# Mutating an antibody Fv against a Caballeronia KTSC protein

The target is a KTSC domain-containing protein from Caballeronia.

Target sequence: MQTYRNVAGNSGVSAFEILRDGIRVRFADGRTYLYNYRQSGRAHVEQIKQRARAGRGLSSYISQTRVPYADKQDPRDD

Starting Fv, numbered sequentially along each chain: VH: EVQLVESGGGLVQPGGSLRLSCAASGFTLSYYYMHWVRQSPGKGLEWVARIDTYDGETRYADSVKGRFTISADTSKNTAYLQMNSLRAEDTAIYYCSRRIFFFLINFDYWGQGTLVTVSS VL: DIQMTQSPILLSASVGDRVTITCRASQDVGGAVAWYQQRTNGSPRLLIYSYNYRLSGVPSRFSGSRSGTDFTLTISSLQPEDIADYYCQQSFGSRFTFGAGTKVEIK

Predicted structure:
């Protein structure tokens, strides 16, 4: 995964991985979300990719638009 | 104006149960993680539990796992902590607080707290 | 769980002094550390998050810094209203932990 620059400094996003038809986003609390064209929609995925590359606005976009995700992996609790 | 009000504390015997409520106003519960944090003279501040109000996913401190259940009712804008099998070491002031999704900003608003005393 | 070792436990200083409170995380937490103030009979109040971001409305004399797993809260010129307990807290992962607290008092 590539490190998210976090230009504003207040985002919980730590890393991302750009895929052909999606993007995987990792958060500082260890959660990882997969957004893809099929489940999330192409428009949402491309907006997430744009913000990931820019290093800003990613957390705001996902939170405010409630983008549906294709997969969510929670960190080990124990 | 953001406000959190805890209620439901009281005196209870060991092995007993209590249900705490956290009534929220000034924000929509469904956009936040809701947390319970407790404070006692012996242990200071101790995080207890959180709920992701979007998908209902929960996390618990090891000290309360299996005995406490956090829940939320977004239609009532209220979070809850069901406390079962209470022990003397659960005696504390219980605060609720919020955390916005996917941001590093943390517990920016706290309620006034509700006292739970577990004593035989 | 990640331990946050906070020092000192008690800090006595004069008005106008520069005071420093330190927390050491038992493992890497990135910058996911917050600082809280709690006055007598009050609830905790967030001061600093993401180790060095001051919450709006918090006086500019409060600042945070980081060196590896060592985190520091600094009050550049102690004021009488700063008499309180101060706590650090890590927010790395899904299970948060707090430092034991530092009581700040005026000499």
């Amino acid at each position: 995964m590539q490190t998210y620059r976090n230009v504003a400094g207040n985002s919980g996003v730590s890393a991302f991985e750009i895929l052909r038809d999606g993007i995987r986003v990792r958060f500082a609390d260890g959660r990882t979300y997969l957004y893809n064209y099929r489940q999330s929609g192409r428009a949402h995925v491309e907006q997430i990719k744009q913000r990931a590359r820019a290093g800003r606005g990613l957390s705001s976009y996902i939170s405010q638009t409630r983008v549906p995700y294709a997969d969510k992996q929670d960190p080990r609790d124990d | 104006e953001v406000q959190l009000v805890e209620s439901g504390g009281g005196l209870v015997q060991p092995g007993g149960s209590l249900r705490l409520s956290c009534a929220a106003s000034g924000f929509t519960l469904s956009y936040y993680y809701m947390h319970w944090v407790r404070q006692s003279p012996g242990k200071g501040l101790e995080w207890v539990a959180r709920i992701d109000t979007y998908d209902g996913e929960t996390r618990y401190a090891d000290s309360v796992k299996g005995r406490f259940t956090i829940s939320a009712d977004t239609s009532k804008n209220t979070a809850y902590l069901q406390m079962n099998s209470l022990r003397a070491e659960d005696t504390a002031i219980y605060y609720c607080s919020r955390r916005i999704f996917f941001f590093l900003i943390n517990f920016d608003y706290w309620g006034q707290g509700t006292l739970v005393t577990v004593s035989s | 769980d990640i331990q946050m070792t906070q020092s000192p436990i008690l800090l006595s200083a004069s008005v106008g002094d520069r005071v420093t409170i330190t927390c050491r995380a038992s493992q890497d937490v990135g910058g996911a550390v917050a600082w809280y103030q709690q006055r007598t009979n009050g609830s905790p109040r967030l001061l600093i998050y993401s180790y060095n971001y001051r919450l709006s409305g918090v006086p500019s004399r409060f600042s945070g810094s980081r060196s590896g797993t060592d985190f520091t809260l600094t009050i550049s010129s102690l004021q009488p209203e700063d008499i309180a307990d101060y706590y650090c807290q890590q927010s790395f992962g899904s299970r948060f932990t707090f430092g034991a607290g530092t009581k700040v008092e005026i000499k």

All structures here, and all gains, losses and neutral effects, are computed rather than measured.

## Design 1

The heavy mutation Y54F, in CDR-H2, leaves predicted binding about the same, so the starting Fv remains the parent. Heavy Tyr54 rests against target Tyr69, whereas phenylalanine, which lacks only the hydroxyl, finds no lasting partner. That contact therefore seems to contribute little.

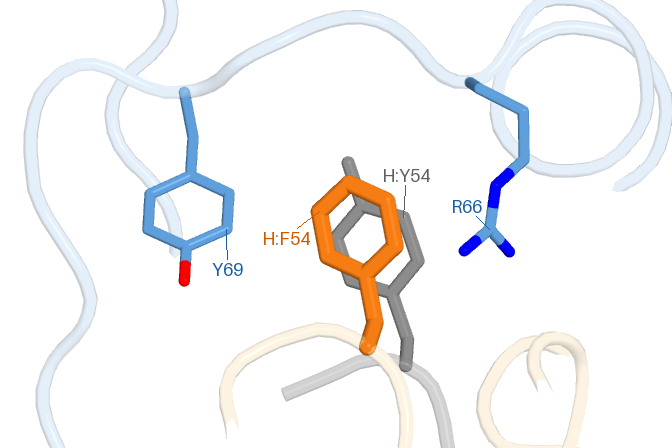
Heavy Y54F is shown with the old side chain in gray, the new one in orange, and target Arg66 and Tyr69 in blue. Here and below, any dashes link polar atoms that lie close in one sampled model; the text goes by what most predictions agree on, which may be fewer bonds.

## Design 2

With heavy D52F, also in CDR-H2, predicted affinity is lower, and the mutation is dropped. In the parent, heavy Asp52 forms salt bridges with target Arg31 and Lys72. The mutant cannot be placed reliably on the target, but a bulky, uncharged ring is probably a poor substitute for a carboxylate beside these positive charges.

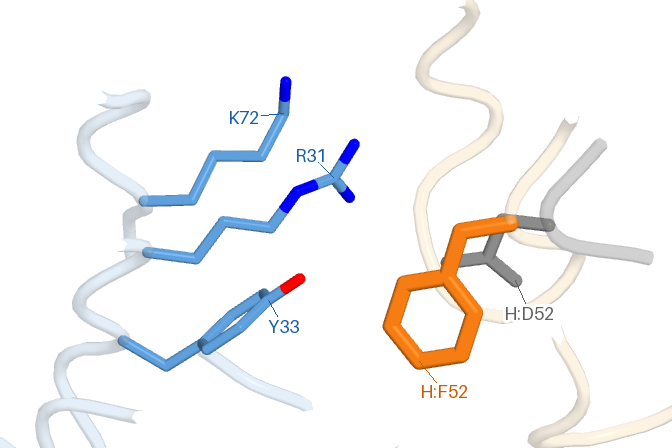
Heavy D52F is shown with target Arg31, Tyr33 and Lys72.

## Design 3

Heavy R59L in CDR-H2 and heavy L104V in CDR-H3 together make the modelled interaction weaker, and the parent stays. Heavy Arg59 normally pairs with target Asp77 and hydrogen-bonds to the backbone of target Pro75. Heavy Leu104 lies along the target loop from Asn10 to Gly12.

Leucine cannot form the salt bridge, and the shorter, β-branched valine may fit the loop less well. The new binding mode is uncertain, and either mutation could be responsible.

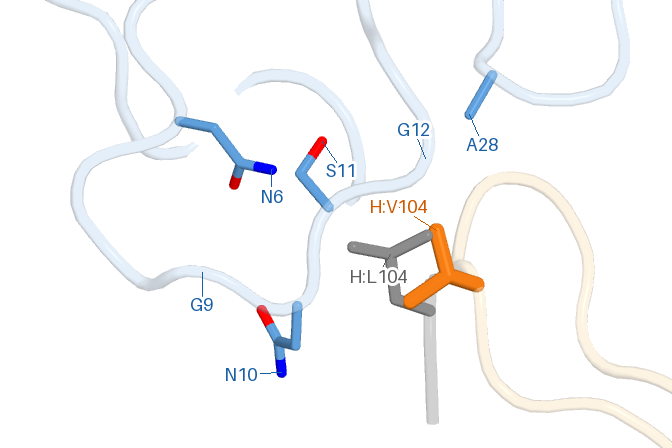
Heavy L104V appears with target Asn10, Ser11, Gly12 and their neighbours.

## Design 4

This design changes each heavy CDR, with S30D, E57D and I100E. Predicted binding is much stronger, and it becomes the parent.

Heavy positions 30 and 100 have no stable target contact before or after. Heavy Glu57 presses against target Asp74, a like charge; the shorter Asp57 stays nearby without pressing on it, which may ease repulsion. Heavy Arg50 also exchanges its closeness to the positive target Arg31 for a salt bridge with target Asp74. Heavy Asp55 gains a hydrogen bond to target Tyr69, although heavy Asp52 loses its bridge to target Arg31. Better charge matching is a plausible explanation, but no single mutation can be credited.

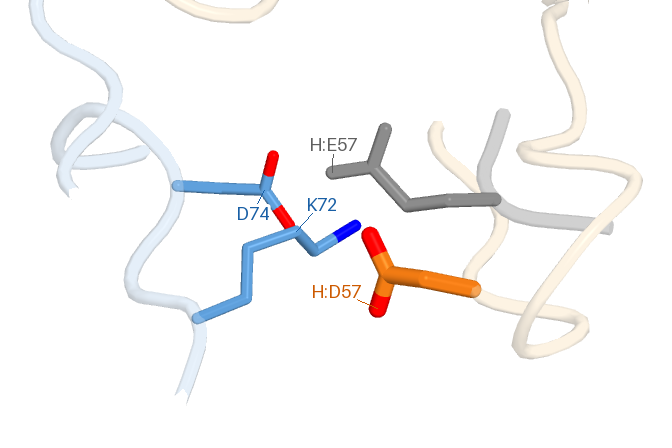
Heavy E57D is drawn with target Lys72 and Asp74.

## Design 5

Combining heavy R50V and D52S in CDR-H2 with light Y53I in CDR-L2 is expected to hurt greatly, and none is kept. Two salt bridges disappear, from heavy Arg50 to target Asp74 and from heavy Asp52 to target Lys72. Light Ile53 only grazes target Gly9, where the tyrosine lay against it. New hydrogen bonds from CDR-H2 to target Tyr33 and Tyr35 apparently fail to compensate.

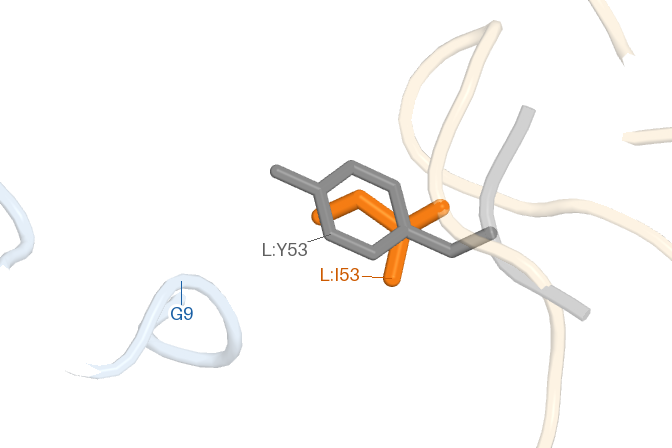
Light Y53I is shown with target Gly9.

## Design 6

Heavy Y31K, D52W and F102Y, one in each heavy CDR, give far lower predicted affinity, so the parent stands. There, heavy Tyr31 hydrogen-bonds to target Arg66 and heavy Asp52 pairs with target Lys72. Heavy Phe102 nestles among target Phe27, Tyr33, Ser59, Ile62 and Ser63.

No dependable structure emerges for the mutant complex. Lysine may repel target Arg66, tryptophan removes a charge partner, and the added hydroxyl may not suit a largely hydrophobic pocket.

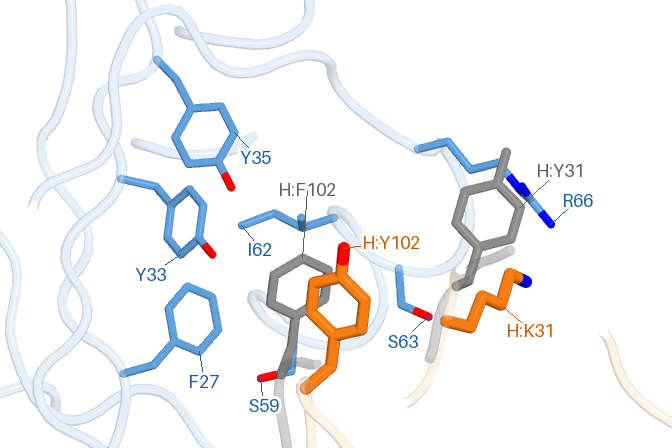
Heavy F102Y and Y31K appear with target residues including Phe27, Tyr33, Ile62 and Arg66.

## Design 7

With heavy L29F in CDR-H1 and heavy R99K in CDR-H3, the modelled interaction gets stronger, and both are carried forward. Heavy Arg99 forms a salt bridge with target Asp29 but also lies close to target Arg31. Lysine engages neither, so relief of repulsion may outweigh the lost attraction.

Heavy position 29 makes no persistent contact in either form, though it could influence loop shape. Elsewhere, heavy Thr28 now meets target Arg66, and heavy Phe103 meets target Ser60. The two mutations' shares cannot be separated.

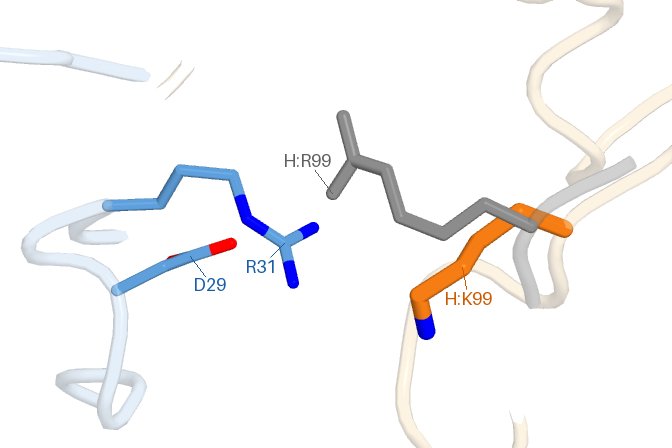
Heavy R99K is drawn with target Asp29 and Arg31.

## Design 8

Heavy Y31N and Y33W in CDR-H1, with heavy F103G in CDR-H3, make predicted binding much weaker and are discarded. Heavy Phe103 covers target Asn10, Ser59 and Ser60, a surface that glycine has no side chain to fill. Heavy Asn31 only brushes target Arg66 and lacks the tyrosine's hydrogen bond to the backbone of target Val67. Heavy Trp33 still leans on target Arg31 but no longer hydrogen-bonds to it. Any of these losses could contribute.

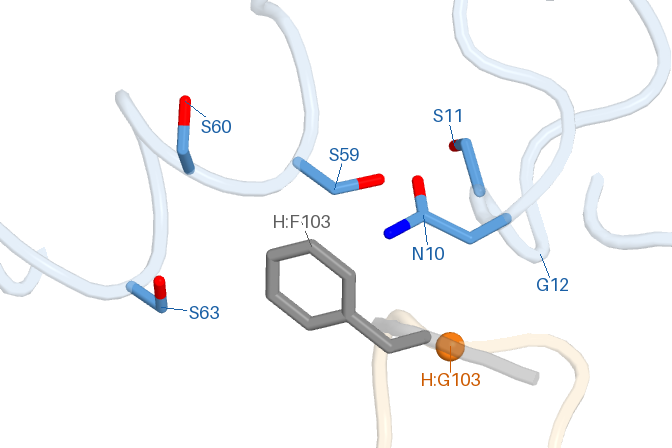
Heavy F103G is shown with target Asn10, Gly12, Ser59, Ser60 and nearby residues.

## Design 9

For heavy T28E and D30F in CDR-H1 plus light Y53T in CDR-L2, predicted affinity is much lower, and the parent is retained. Heavy Glu28 turns a hydrogen bond with target Arg66 into a salt bridge, and heavy Phe30 lies against that arginine, which the aspartate scarcely reached.

However, light Thr53 loses the tyrosine's packing and hydrogen bond at target Gly9. The hydrogen bonds from heavy Leu104 to target Asn10 and from heavy Tyr33 to target Arg31 also go. Local gains seem to be outweighed by losses elsewhere.

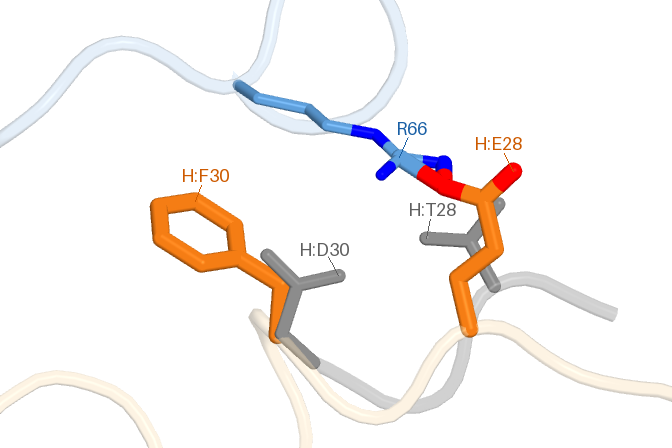
Heavy T28E and D30F appear with target Arg66.

## Design 10

Heavy Y33L in CDR-H1, together with heavy F102R and L104S in CDR-H3, is expected to hurt severely. The parent is unchanged, and the mutant's position on the target is unresolved.

Leucine cannot reproduce the hydrogen bond from heavy Tyr33 to target Arg31. Arginine would bring a charge into the pocket that heavy Phe102 fills, and serine offers the target's Asn10–Gly12 loop less nonpolar surface than heavy Leu104 does. Each is a plausible cost.

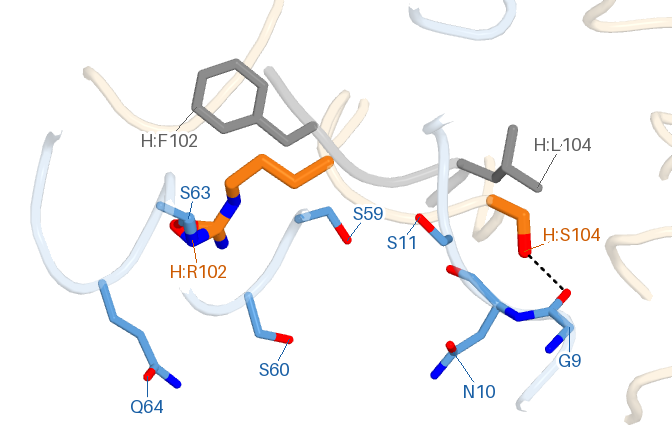
Heavy F102R and L104S are drawn with target residues including Asn10, Ser11, Ser59 and Ser63.

## Design 11

The single heavy mutation Y54R, in CDR-H2, gives higher predicted affinity and provides the next parent. Where tyrosine touched target Tyr69, arginine lies along target Ser63 and Arg66 and hydrogen-bonds to the Ser63 backbone.

Phenylalanine was neutral here in an earlier parent, so the gain probably reflects arginine's reach and hydrogen bonding, despite the like charge of target Arg66. Other contacts adjust too: heavy Tyr31 moves from target Arg66 to Gln64, and light Phe92 settles against target Asp29 and Gly30.

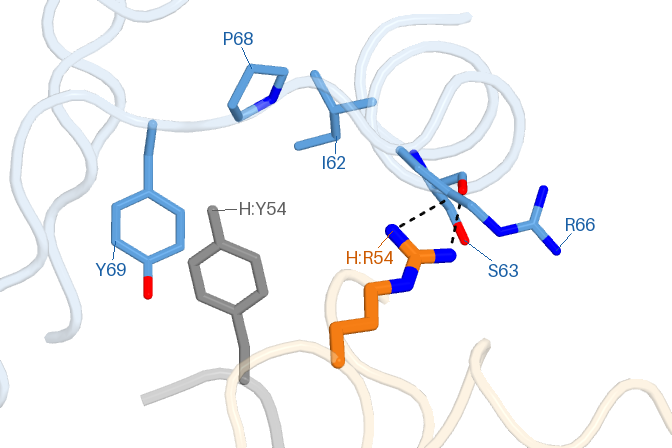
Heavy Y54R is shown with target Ile62, Ser63, Arg66, Pro68 and Tyr69.

## Design 12

When heavy D52S and D57Y in CDR-H2 join heavy F103L in CDR-H3, the modelled interaction gets much weaker, and all are set aside. In the parent, both aspartates form salt bridges with target Lys72. Serine loses contact, while tyrosine touches target Lys72 and Asp77 but supplies no charge. Heavy Leu103 only skims target Asn10 and Ser59, where phenylalanine sat closely. Lost charge pairing and looser packing may both matter.

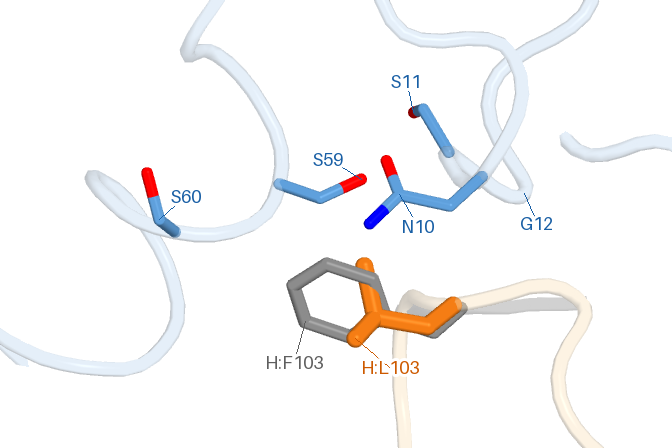
Heavy F103L appears with target Asn10, Ser11, Gly12, Ser59 and Ser60.

## Design 13

Light G93N, in CDR-L3, makes predicted binding far weaker on its own and is not retained. Light Gly93 shares a backbone-to-backbone hydrogen bond with target Asp29, whereas asparagine makes only glancing contact. The adjacent light Phe92 also parts from target Asp29 and Gly30. Glycine probably permits a close approach or backbone conformation that asparagine disfavours.

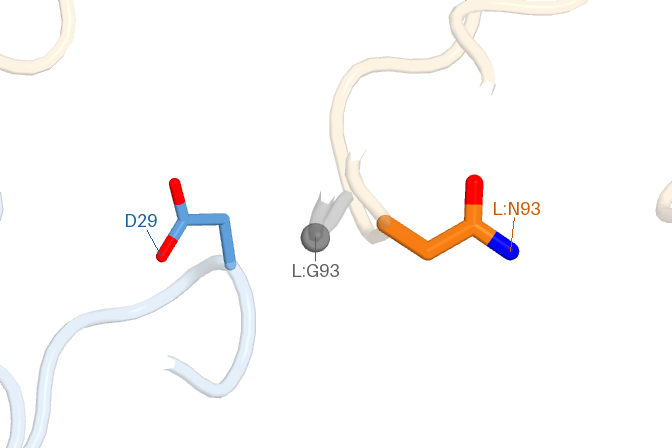
Light G93N is shown with target Asp29, with the old binder overlaid on the new pose.

## Design 14

Heavy F103M in CDR-H3 and light R95Q in CDR-L3 yield much lower predicted affinity, so the parent stays. Methionine touches target Ser59 and Ser60 but lacks the ring's contact with target Asn10. Light Gln95 gives up only a marginal contact with target Arg76.

Indirect effects may explain the size of the drop: heavy Arg59 loses its salt bridge to target Asp77, and light Gly93 its hydrogen bond to target Asp29.

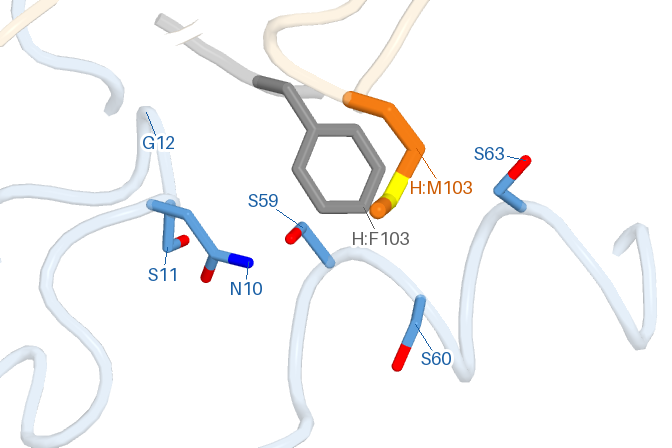
Heavy F103M is drawn with target Asn10, Ser59, Ser60 and their neighbours.

## Design 15

Heavy D30P in CDR-H1, light Y53P in CDR-L2 and light S94T in CDR-L3 are together expected to hurt, and are not adopted. Heavy Pro30 removes a salt bridge that the parent makes with target Arg66, and light Pro53 loses a faint contact with target Gly9. Light Thr94 touches target Asp74 without the serine's hydrogen bonds, perhaps because its extra methyl group alters the geometry. The prolines may also reshape their loops.

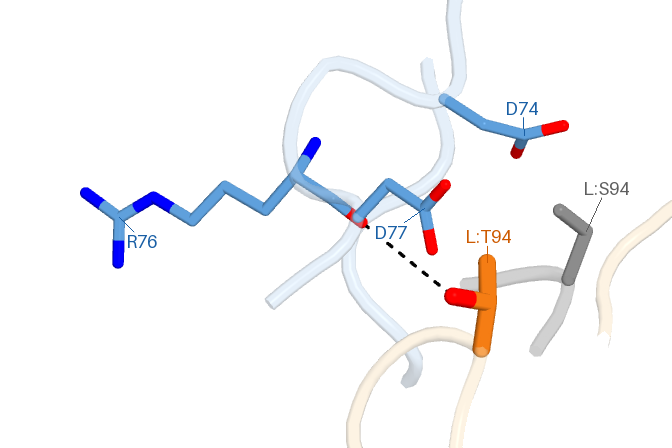
Light S94T appears with target Asp74, Arg76 and Asp77.

## Design 16

With heavy R50N in CDR-H2 and heavy F102L in CDR-H3, predicted binding is much weaker, and the parent is kept. Heavy Arg50 has only slight contact with target Asp74, and asparagine has no steady partner. Heavy Leu102 preserves the backbone hydrogen bonds but loses the ring's packing against target Tyr33 and Ser59.

The Fv shifts, and heavy Arg54 loses its hydrogen bond to target Ser63. An underfilled pocket is a reasonable explanation, although heavy R50N may contribute.

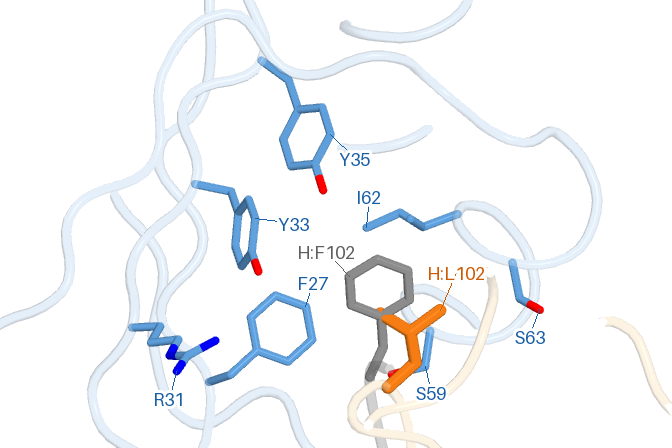
Heavy F102L is shown with target residues including Phe27, Tyr33, Ser59 and Ile62.

## The resulting Fv

Design 11 is the best overall, with much stronger predicted binding than the starting Fv and a confidently modelled interface. It carries heavy L29F, S30D, Y54R, E57D, R99K and I100E.

Final sequence: VH: EVQLVESGGGLVQPGGSLRLSCAASGFTFDYYYMHWVRQSPGKGLEWVARIDTRDGDTRYADSVKGRFTISADTSKNTAYLQMNSLRAEDTAIYYCSRKEFFFLINFDYWGQGTLVTVSS VL: DIQMTQSPILLSASVGDRVTITCRASQDVGGAVAWYQQRTNGSPRLLIYSYNYRLSGVPSRFSGSRSGTDFTLTISSLQPEDIADYYCQQSFGSRFTFGAGTKVEIK

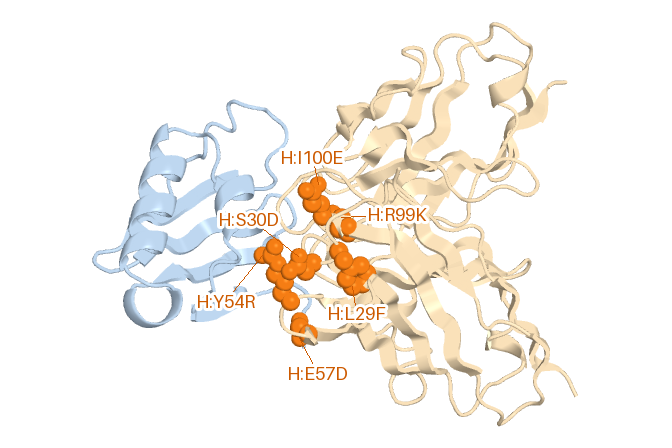
The whole final complex shows the target in pale blue, the binder in pale orange, and side chains that differ from the start as orange spheres.

## What this target wants from a binder

The predictions favour a hydrophobic CDR-H3 tip. Heavy Phe102 fills the pocket around target Phe27, Tyr33 and Ile62, heavy Phe103 spans target Asn10 and Ser59, and heavy Leu104 follows the target's Asn10–Gly12 loop. Every design replacing one of them has weaker predicted binding, though each also carries other mutations.

Around this core, the models favour matched charges and hydrogen bonds. Heavy Asp52, Asp55 and Asp57 surround target Lys72, heavy Asp30 pairs with target Arg66, and heavy Arg59 with target Asp77. Heavy Tyr33 hydrogen-bonds to target Arg31, and a long donor, heavy Arg54, reaches the backbone of target Ser63. In CDR-L3, aromatic light Phe92 and compact light Gly93 meet target Asp29, while light Ser94 offers a hydroxyl to target Asp74.

The clearest changes to avoid are a bulky hydrophobic residue at heavy position 52 and asparagine at light position 93, each expected to hurt on its own. The combined mutations also argue, less directly, against shrinking the CDR-H3 tip, making it polar, or stripping the acidic cluster around target Lys72.